The target is a probable nicotinate-nucleotide adenylyltransferase from a Deltaproteobacteria bacterium: MHRRSRRGHRVRIGLFGGTFNPVHAAHLRAAEEVRERCSLDRVEFVVSAVPPHKNASGVAPAEHRRHMLELALEDNPAFVVNTSEIERAGRSYSIDTILAAQARTSAAHFTFVLGADAFAEIESWKRFDEIFARCDVAVLSRPGVTIERPPIAVEKAFCYDSDRRVYVHASGNALAFVPITPLMISASDIRQRCADGRSIRYLVPRAVEEYIAAHGLYVGRAAAS

The starting binder is a nanobody (VHH): QVQLQESGGGLVQAGGSLRLSCATSTHISDDYNMAWFRQAPGKEREFVAVLMGILRPADYANSVKNRFTISRDNAKNTVYLQMNSLKPEDTAVYYCAARKYGPGVSDEEKYNNWGQGTQVTVSS

Predicted complex (target, then binder):
Amino acid sequence: MHRRSRRGHRVRIGLFGGTFNPVHAAHLRAAEEVRERCSLDRVEFVVSAVPPHKNASGVAPAEHRRHMLELALEDNPAFVVNTSEIERAGRSYSIDTILAAQARTSAAHFTFVLGADAFAEIESWKRFDEIFARCDVAVLSRPGVTIERPPIAVEKAFCYDSDRRVYVHASGNALAFVPITPLMISASDIRQRCADGRSIRYLVPRAVEEYIAAHGLYVGRAAAS
Amino acid sequence: QVQLQESGGGLVQAGGSLRLSCATSTHISDDYNMAWFRQAPGKEREFVAVLMGILRPADYANSVKNRFTISRDNAKNTVYLQMNSLKPEDTAVYYCAARKYGPGVSDEEKYNNWGQGTQVTVSS
């Protein structure tokens, strides 16, 4: 069955990538706001793989991060986990995730969603220019902090559309800076609280909090580093 | 609050073209999705096209894709539906509608601002 509805319009899907170590309230709030603002039917949370030394760092194993996402998203039918990056052999790149999603559901319209910090470093990503050629991009903007311009290396491929307040790529795809509610919640602070024995209540969904406790995640020196 | 007024309907032979206009009472670039719906006699109202204020300018029902184009002229506060290669099946009352951004762009129940409609009749 095609992902398009029986009424004949394209399904609009956001691809929201992250390590989610762990997923927290700021991730969930941002995803809901971008879903509304960009008129998306669904958001896929793309859980990233980690470099070969992931188990020696403060990053929880991918299967734990996946389960925590599933728990966090279970009450919202518009949010789903995308496991393509953790199932892929070798290094995982966002362009590969986008291409795989388009191949899987060619009738859907995709928006690649990323945070402002990731966007600031996007020129270092594999084939980053193709991301703009392949799909729309929504950058989660923090008022007064985010530099709201295309990457310099490819700025000539964009024209600003002042009526829509977006940059339009030569491919016809758009780059938009989407203001979100600025929640000062970070995964690193949550991990530090776990290592310190401090409460993470209300920084994550209750099911995620319980999962962290049940599996002893982020405790001790290895979890804190 | 947005007030909408359609114009440009009429009688056209199959294969012909028409351009519908929807005048809006205020500038609605990135806060509103603007849509066209249509209702043929004895049928439920159906989605035709939407102009989204952010990321993508437009999306279309399969039945009109590549034949219809939705666009806007913000200087005139007007949204257009260019209808080419018209078929008798396109005969309907065409409605302009608006809502704040959000999911369900083709779901008529999400739209809370509607025009009165304009008749399009395509003769064979």

The site spans the target's helix end at R35 to C38, the following loop through D41, the stretch from R6 to R12, a strand surface bearing H109, T111, D136 and A176, and the segment from D163 to R165. The binder's CDR2 lies across the strands, while CDR3 reaches E36, R37, S39 and H9. Residues are numbered sequentially along each chain, not by an antibody scheme. All structures and outcomes here come from computation, and none from experiment.

The first design is Y101F+P103R, in CDR3. Y101 rests against the target's E36 and R37, and P103 against E36. The variant is much less likely to bind, by the model. No reliable pose emerges, so the lost hydroxyl cannot be weighed against the replacement of a rigid proline by a long cation.

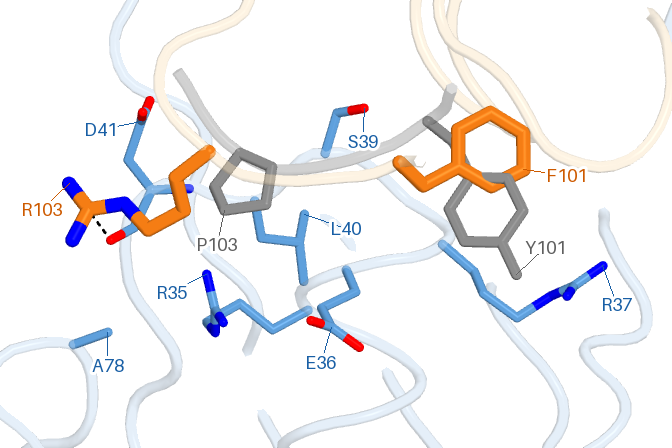
Y101F+P103R near the target's E36, R37 and D41, with old side chains in gray, new ones in orange and target residues in blue. Dashes in these pictures mark polar contacts in a single prediction; a bond that most other predictions lack is treated as absent in the text.

M52A+L55I alters CDR2. M52 lies against the target's R12, while L55 contacts C38, T111, D136, A174 and A176 and makes a backbone hydrogen bond to R164. The pair is predicted to bind more tightly and becomes the current lead. A52 only grazes R12 and S39, and I55 sits on D136, A138 and A176, keeping the R164 bond. The binder's G53 and I54 gain backbone hydrogen bonds to S39 and R37. Less bulk at 52 may let the loop settle closer, though the two substitutions are not tested separately.

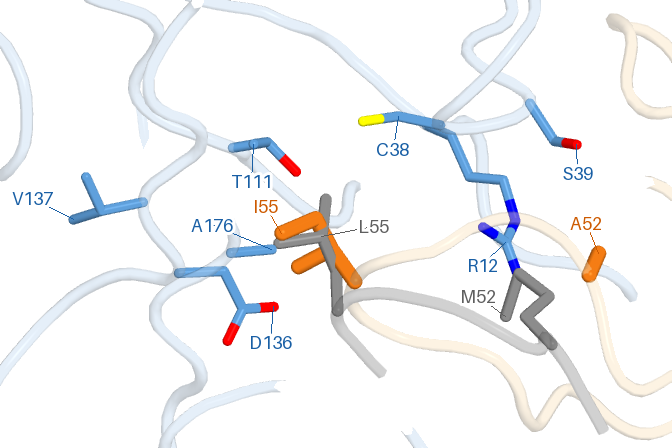
M52A+L55I beside the target's R12, C38, D136 and A176.

G102I+G104K replaces two CDR3 glycines. The backbone of G102 hydrogen-bonds to the target's E36 and S39, and that of G104 to D41. The change is computed to be strongly unfavorable, and the model cannot place the binder with confidence. Glycine allows backbone angles and close approaches that other residues do not, which may matter at either position.

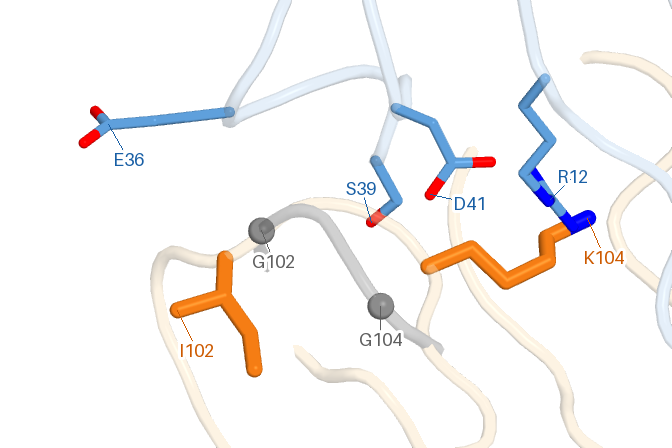
G102I+G104K overlaid on the lead's pose, with the target's E36, S39 and D41.

R56S shortens a well-connected CDR2 residue. R56 forms a salt bridge with the target's D136, leans on H109, and hydrogen-bonds to H109, N173 and, through backbone, R12. The serine variant is more likely to bind, by the model, and takes over as the current lead. S56 merely brushes R164, so new contacts do not explain the gain. Removing a large cation near the target's R10, R12 and R164 may be worth more than the bonds it made.

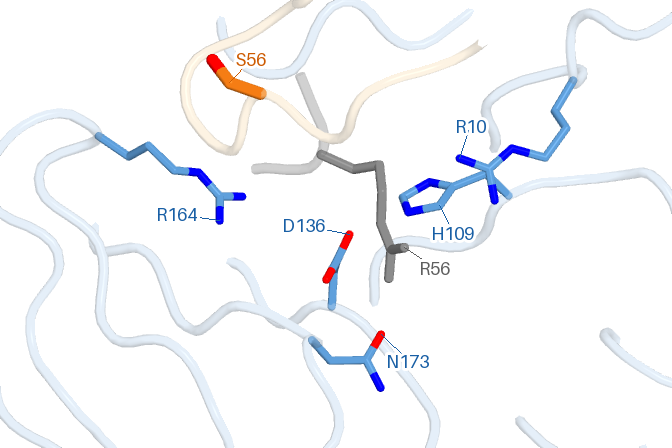
R56S among the target's R10, H109, D136, R164 and N173.

D59E lengthens an acid in CDR2. D59 touches the target's H9 and holds R10 by both a salt bridge and a hydrogen bond to its backbone. Binding is predicted to be weaker. E59 forms salt bridges with R10 and R12 but gives up the H9 contact and the backbone bond. In this setting, the extra reach apparently does not repay those losses.

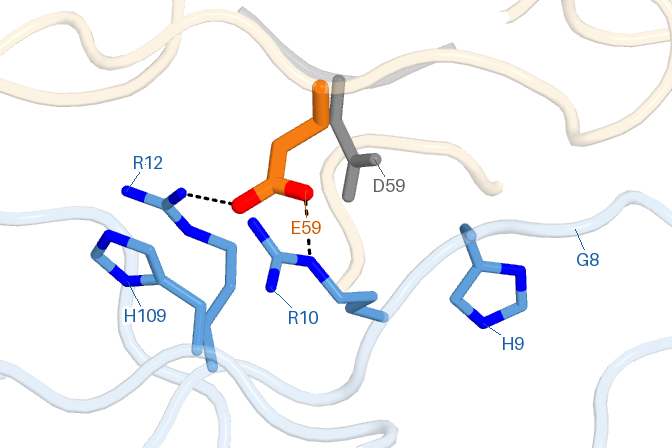
D59E with the target's H9, R10, R12 and H109.

S106Y puts an aromatic ring in CDR3, where S106 contacts and hydrogen-bonds to the target's H9 and makes a backbone bond to R6. Predicted binding is essentially unchanged, and the substitution is not carried forward here. Y106 lies against H9 and R12 and hydrogen-bonds to the backbone of R10. The binder's D59, N62 and V105 lose contacts along the same stretch, so gains and losses seem to cancel.

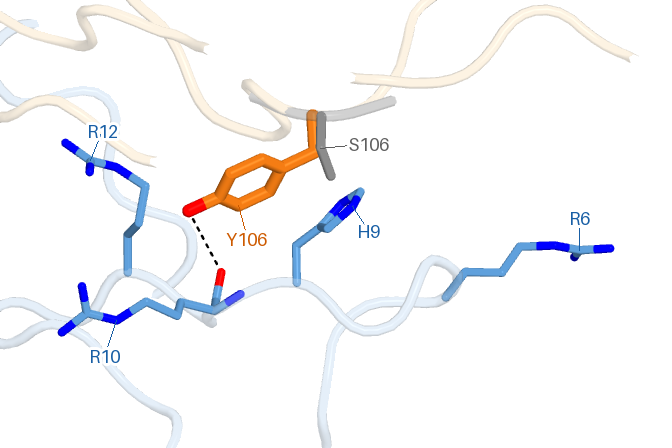
S106Y with the target's R6, H9, R10 and R12.

I55Y enlarges the residue that sits on the target's D136 and A176 and bonds through its backbone to R164. This design is predicted to bind far more weakly. Y55 adds contacts with C38, V166 and A174 and hydrogen bonds to T111 and D136, but the binder's A52 and G53 lose their backbone bonds to R12 and S39. The ring probably fills its own niche at the cost of displacing the rest of CDR2.

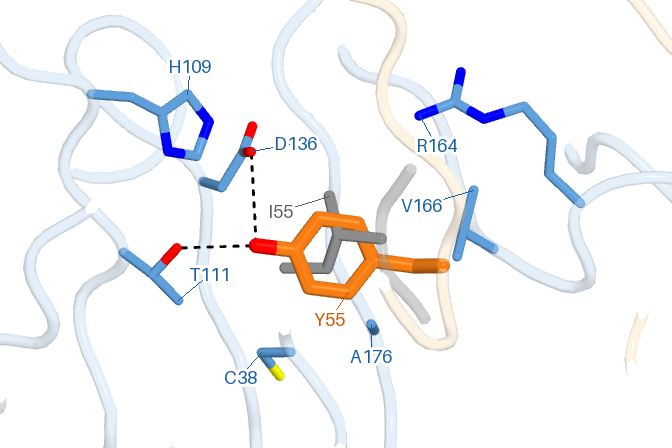
I55Y among the target's C38, T111, D136, V166 and A176.

P57T replaces a CDR2 proline that only skims the target's R10, R12, H109, D136 and R164. The substitution is computed to be favorable and joins the current lead. T57 rests on H109 and hydrogen-bonds to D136, and the binder's A52 and S56 settle against R12 and R164, although some contacts with R7, H9 and R12 lapse. Threonine plausibly suits this spot because it offers D136 a hydrogen-bond donor without adding positive charge.

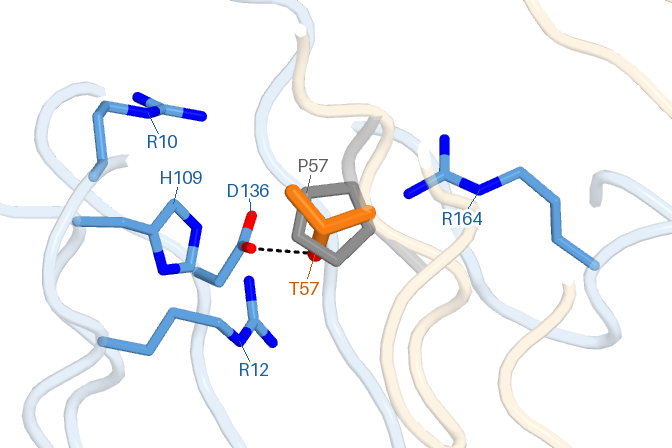
P57T with the target's R12, H109, D136 and R164.

G53K+G102S changes a glycine in each of CDR2 and CDR3. Both make backbone hydrogen bonds to the target's S39, and G102 also bonds to E36. By the model, binding becomes far less likely. There is no dependable pose to inspect. A lysine at 53 could crowd the helix end and repel R37, but the serine may contribute too.

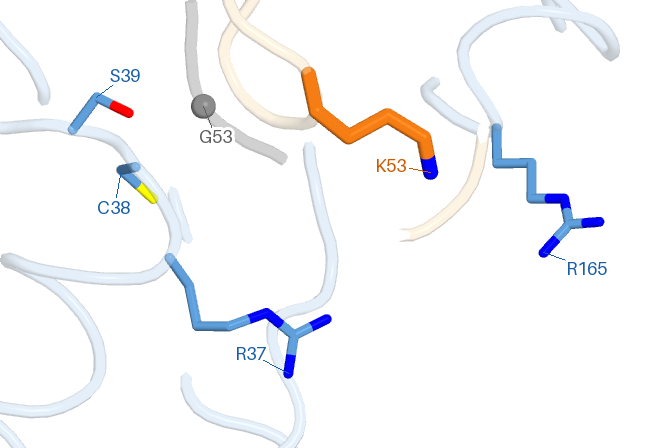
G53K, from G53K+G102S, near the target's R37, C38, S39 and R165.

A52I adds a branched hydrophobic side chain where A52 touches the target's R12. The model predicts much weaker binding. I52 contacts R12 and S39, but the backbone bonds from the binder's G53, I54 and I55 to S39, R37 and R164 all disappear. The added bulk seems to prop CDR2 away from the surface.

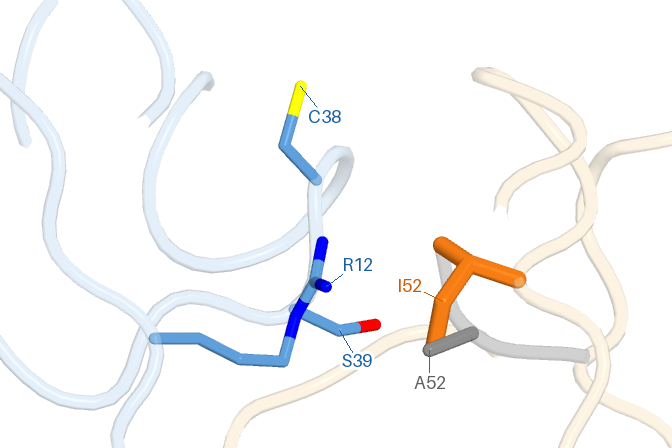
A52I beside the target's R12, C38 and S39.

A52E instead places an acid at that contact with the target's R12. This is computed to be highly unfavorable. E52 does form a salt bridge with R12, yet the same CDR2 backbone bonds are lost as with isoleucine. Such different side chains causing the same damage suggests that size matters more than charge here.

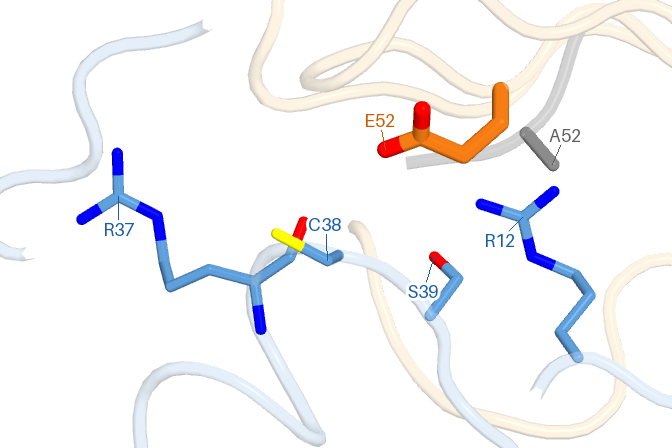
A52E beside the target's R12, R37, C38 and S39.

D59E+S106Y combines two earlier substitutions on a lead that now carries T57. D59 contacts the target's R10 through a salt bridge and a bond to its backbone, and S106 rests on H9. Together they are predicted to bind more tightly, and both enter the current lead. E59 pairs with R10 and R12, while Y106 lies on H9 and R10 and hydrogen-bonds to the R10 backbone. The binder's D31 also gains a salt bridge with R37. Tyrosine appears to take over the bond that aspartate gives up, which could explain why neither helped alone. The single substitutions were tested before P57T, however, so the background may also matter.

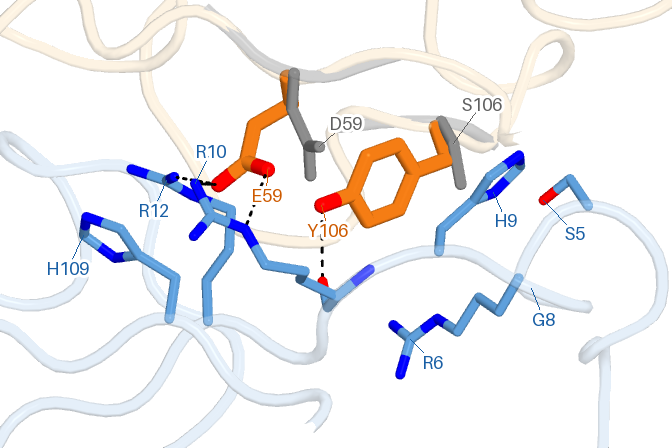
D59E+S106Y with the target's H9, R10, R12 and H109.

E59R reverses the charge of the residue paired with the target's R10 and R12. The design is much less likely to bind, by the model. R59 touches H109 but sits close to the like-charged R12, and the binder's Y106 loses its bond to the R10 backbone. Trading attraction for repulsion is the likely cause.

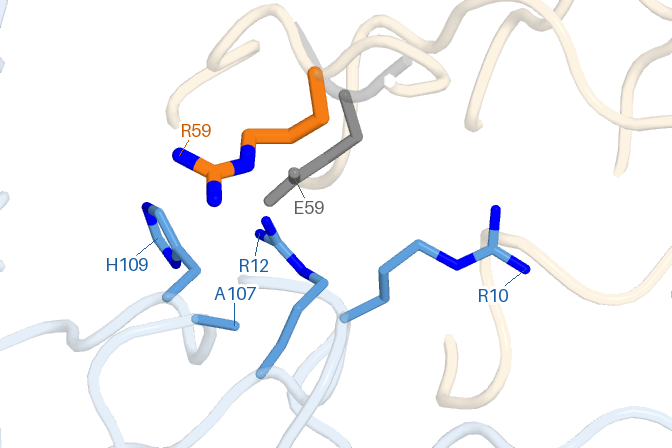
E59R near the target's R10, R12 and H109.

E59T+P103Q removes the same salt bridges to R10 and R12 and replaces a proline in light contact with the target's R35, S39, L40 and D41. Predicted binding weakens sharply. T59 hardly reaches R12, while Q103 gains a hydrogen bond to R35. Loss of the acid would fit the E59R result, but a looser CDR3 could share the blame.

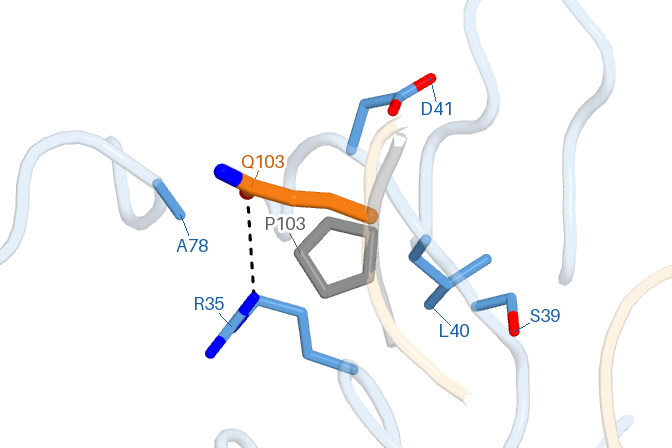
P103Q, from E59T+P103Q, near the target's R35, S39, L40 and D41.

G53A+P103L adds a methyl group to the glycine bonded to the target's S39 and swaps the lightly engaged P103 for leucine. The pair is computed to be very unfavorable. L103 lies against R35, and A53 just grazes R37 and C38. The S39 bond is gone, as are the backbone bonds from the binder's I54 and I55 to R37 and R164. This resembles the effect of enlarging position 52 and hints at crowding, although G53A is not tested alone.

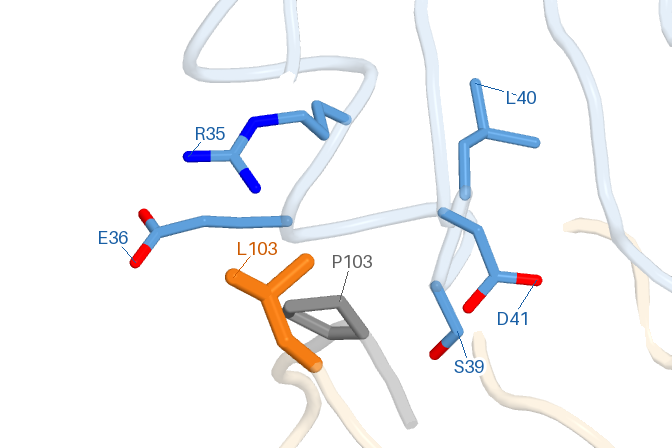
P103L, from G53A+P103L, near the target's R35, E36, S39 and D41.

D30N+G102L neutralizes the CDR1 acid paired with the target's R165 and replaces the glycine bonded to E36 and S39. The variant is predicted to bind more weakly. N30 makes no lasting contact. L102 leans on E36 and keeps the S39 bond, but its backbone bond to E36 is lost, along with those from the binder's G53 to S39 and G104 to D41. Position 102 can therefore hold a large side chain in a modelled complex, and either the disturbed backbone bonds or the missing salt bridge could account for the decline.

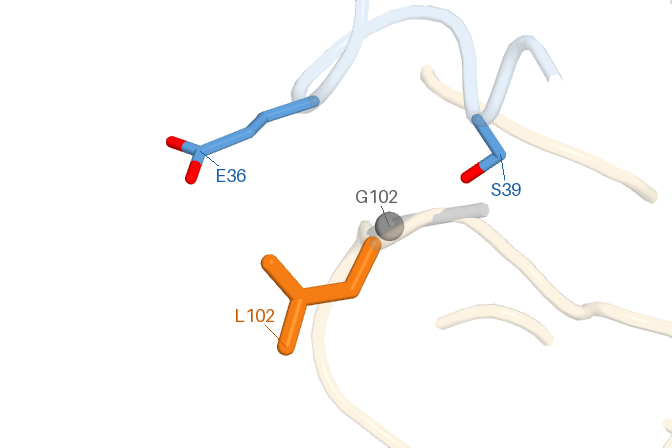
G102L, from D30N+G102L, with the target's E36 and S39.

I54V+V105M trims one hydrophobic residue and extends another. I54 covers the target's R37 and C38 and bonds backbone to backbone with R37, while V105 has only glancing contact with R12 and S39. The model makes binding far less likely. V54 keeps its R37 contacts but lets go of C38, M105 presses on R12 and S39, and the binder's D31 loses its salt bridge with R37. Poorer coverage of the helix or crowding near S39 may contribute, but these modest changes do not clearly explain so large a drop.

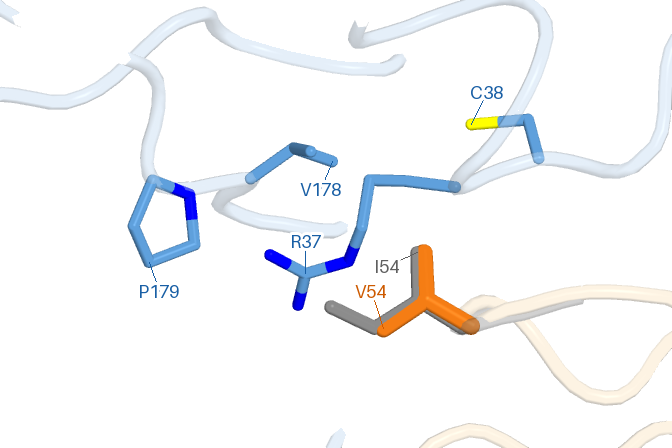
I54V, from I54V+V105M, near the target's R37, C38, V178 and P179.

The best design overall carries M52A+L55I+R56S+P57T+D59E+S106Y. It has a confidently modelled interface and is predicted to bind much more tightly than the starting nanobody.

Its sequence is: QVQLQESGGGLVQAGGSLRLSCATSTHISDDYNMAWFRQAPGKEREFVAVLAGIISTAEYANSVKNRFTISRDNAKNTVYLQMNSLKPEDTAVYYCAARKYGPGVYDEEKYNNWGQGTQVTVSS

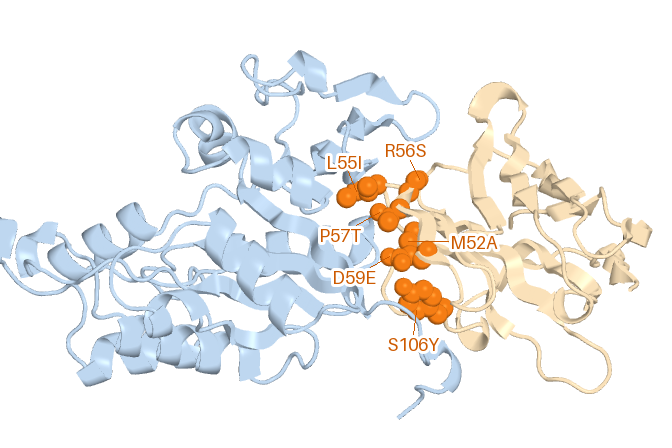
The whole final complex, with the target in pale blue, the binder in pale orange and the side chains that differ from the start as orange spheres.

The predictions favor a binder whose CDR2 lies close enough for the backbone at 53, 54 and 55 to bond with the target's S39, R37 and R164. That goes with alanine at 52, glycine at 53, and isoleucines at 54 and 55 covering R37, C38 and A176. Small polar residues suit 56 and 57, with T57 meeting H109 and D136. The arginine-rich surface favors acids, most clearly at 59, where glutamate reaches R10 and R12 and works best alongside Y106 on H9 and R10. D30 and D31 supply further salt bridges to R165 and R37.

In CDR3, the predictions favor keeping Y101, G102, P103 and G104 against the target's E36 to D41. Evidence for these, as for D30, G53 and I54, comes only from paired substitutions. The changes to avoid are bulk at 52, tyrosine at 55, and arginine at 56 or 59. Above all, the model disfavors a new side-chain contact that costs CDR2 its backbone hydrogen bonds.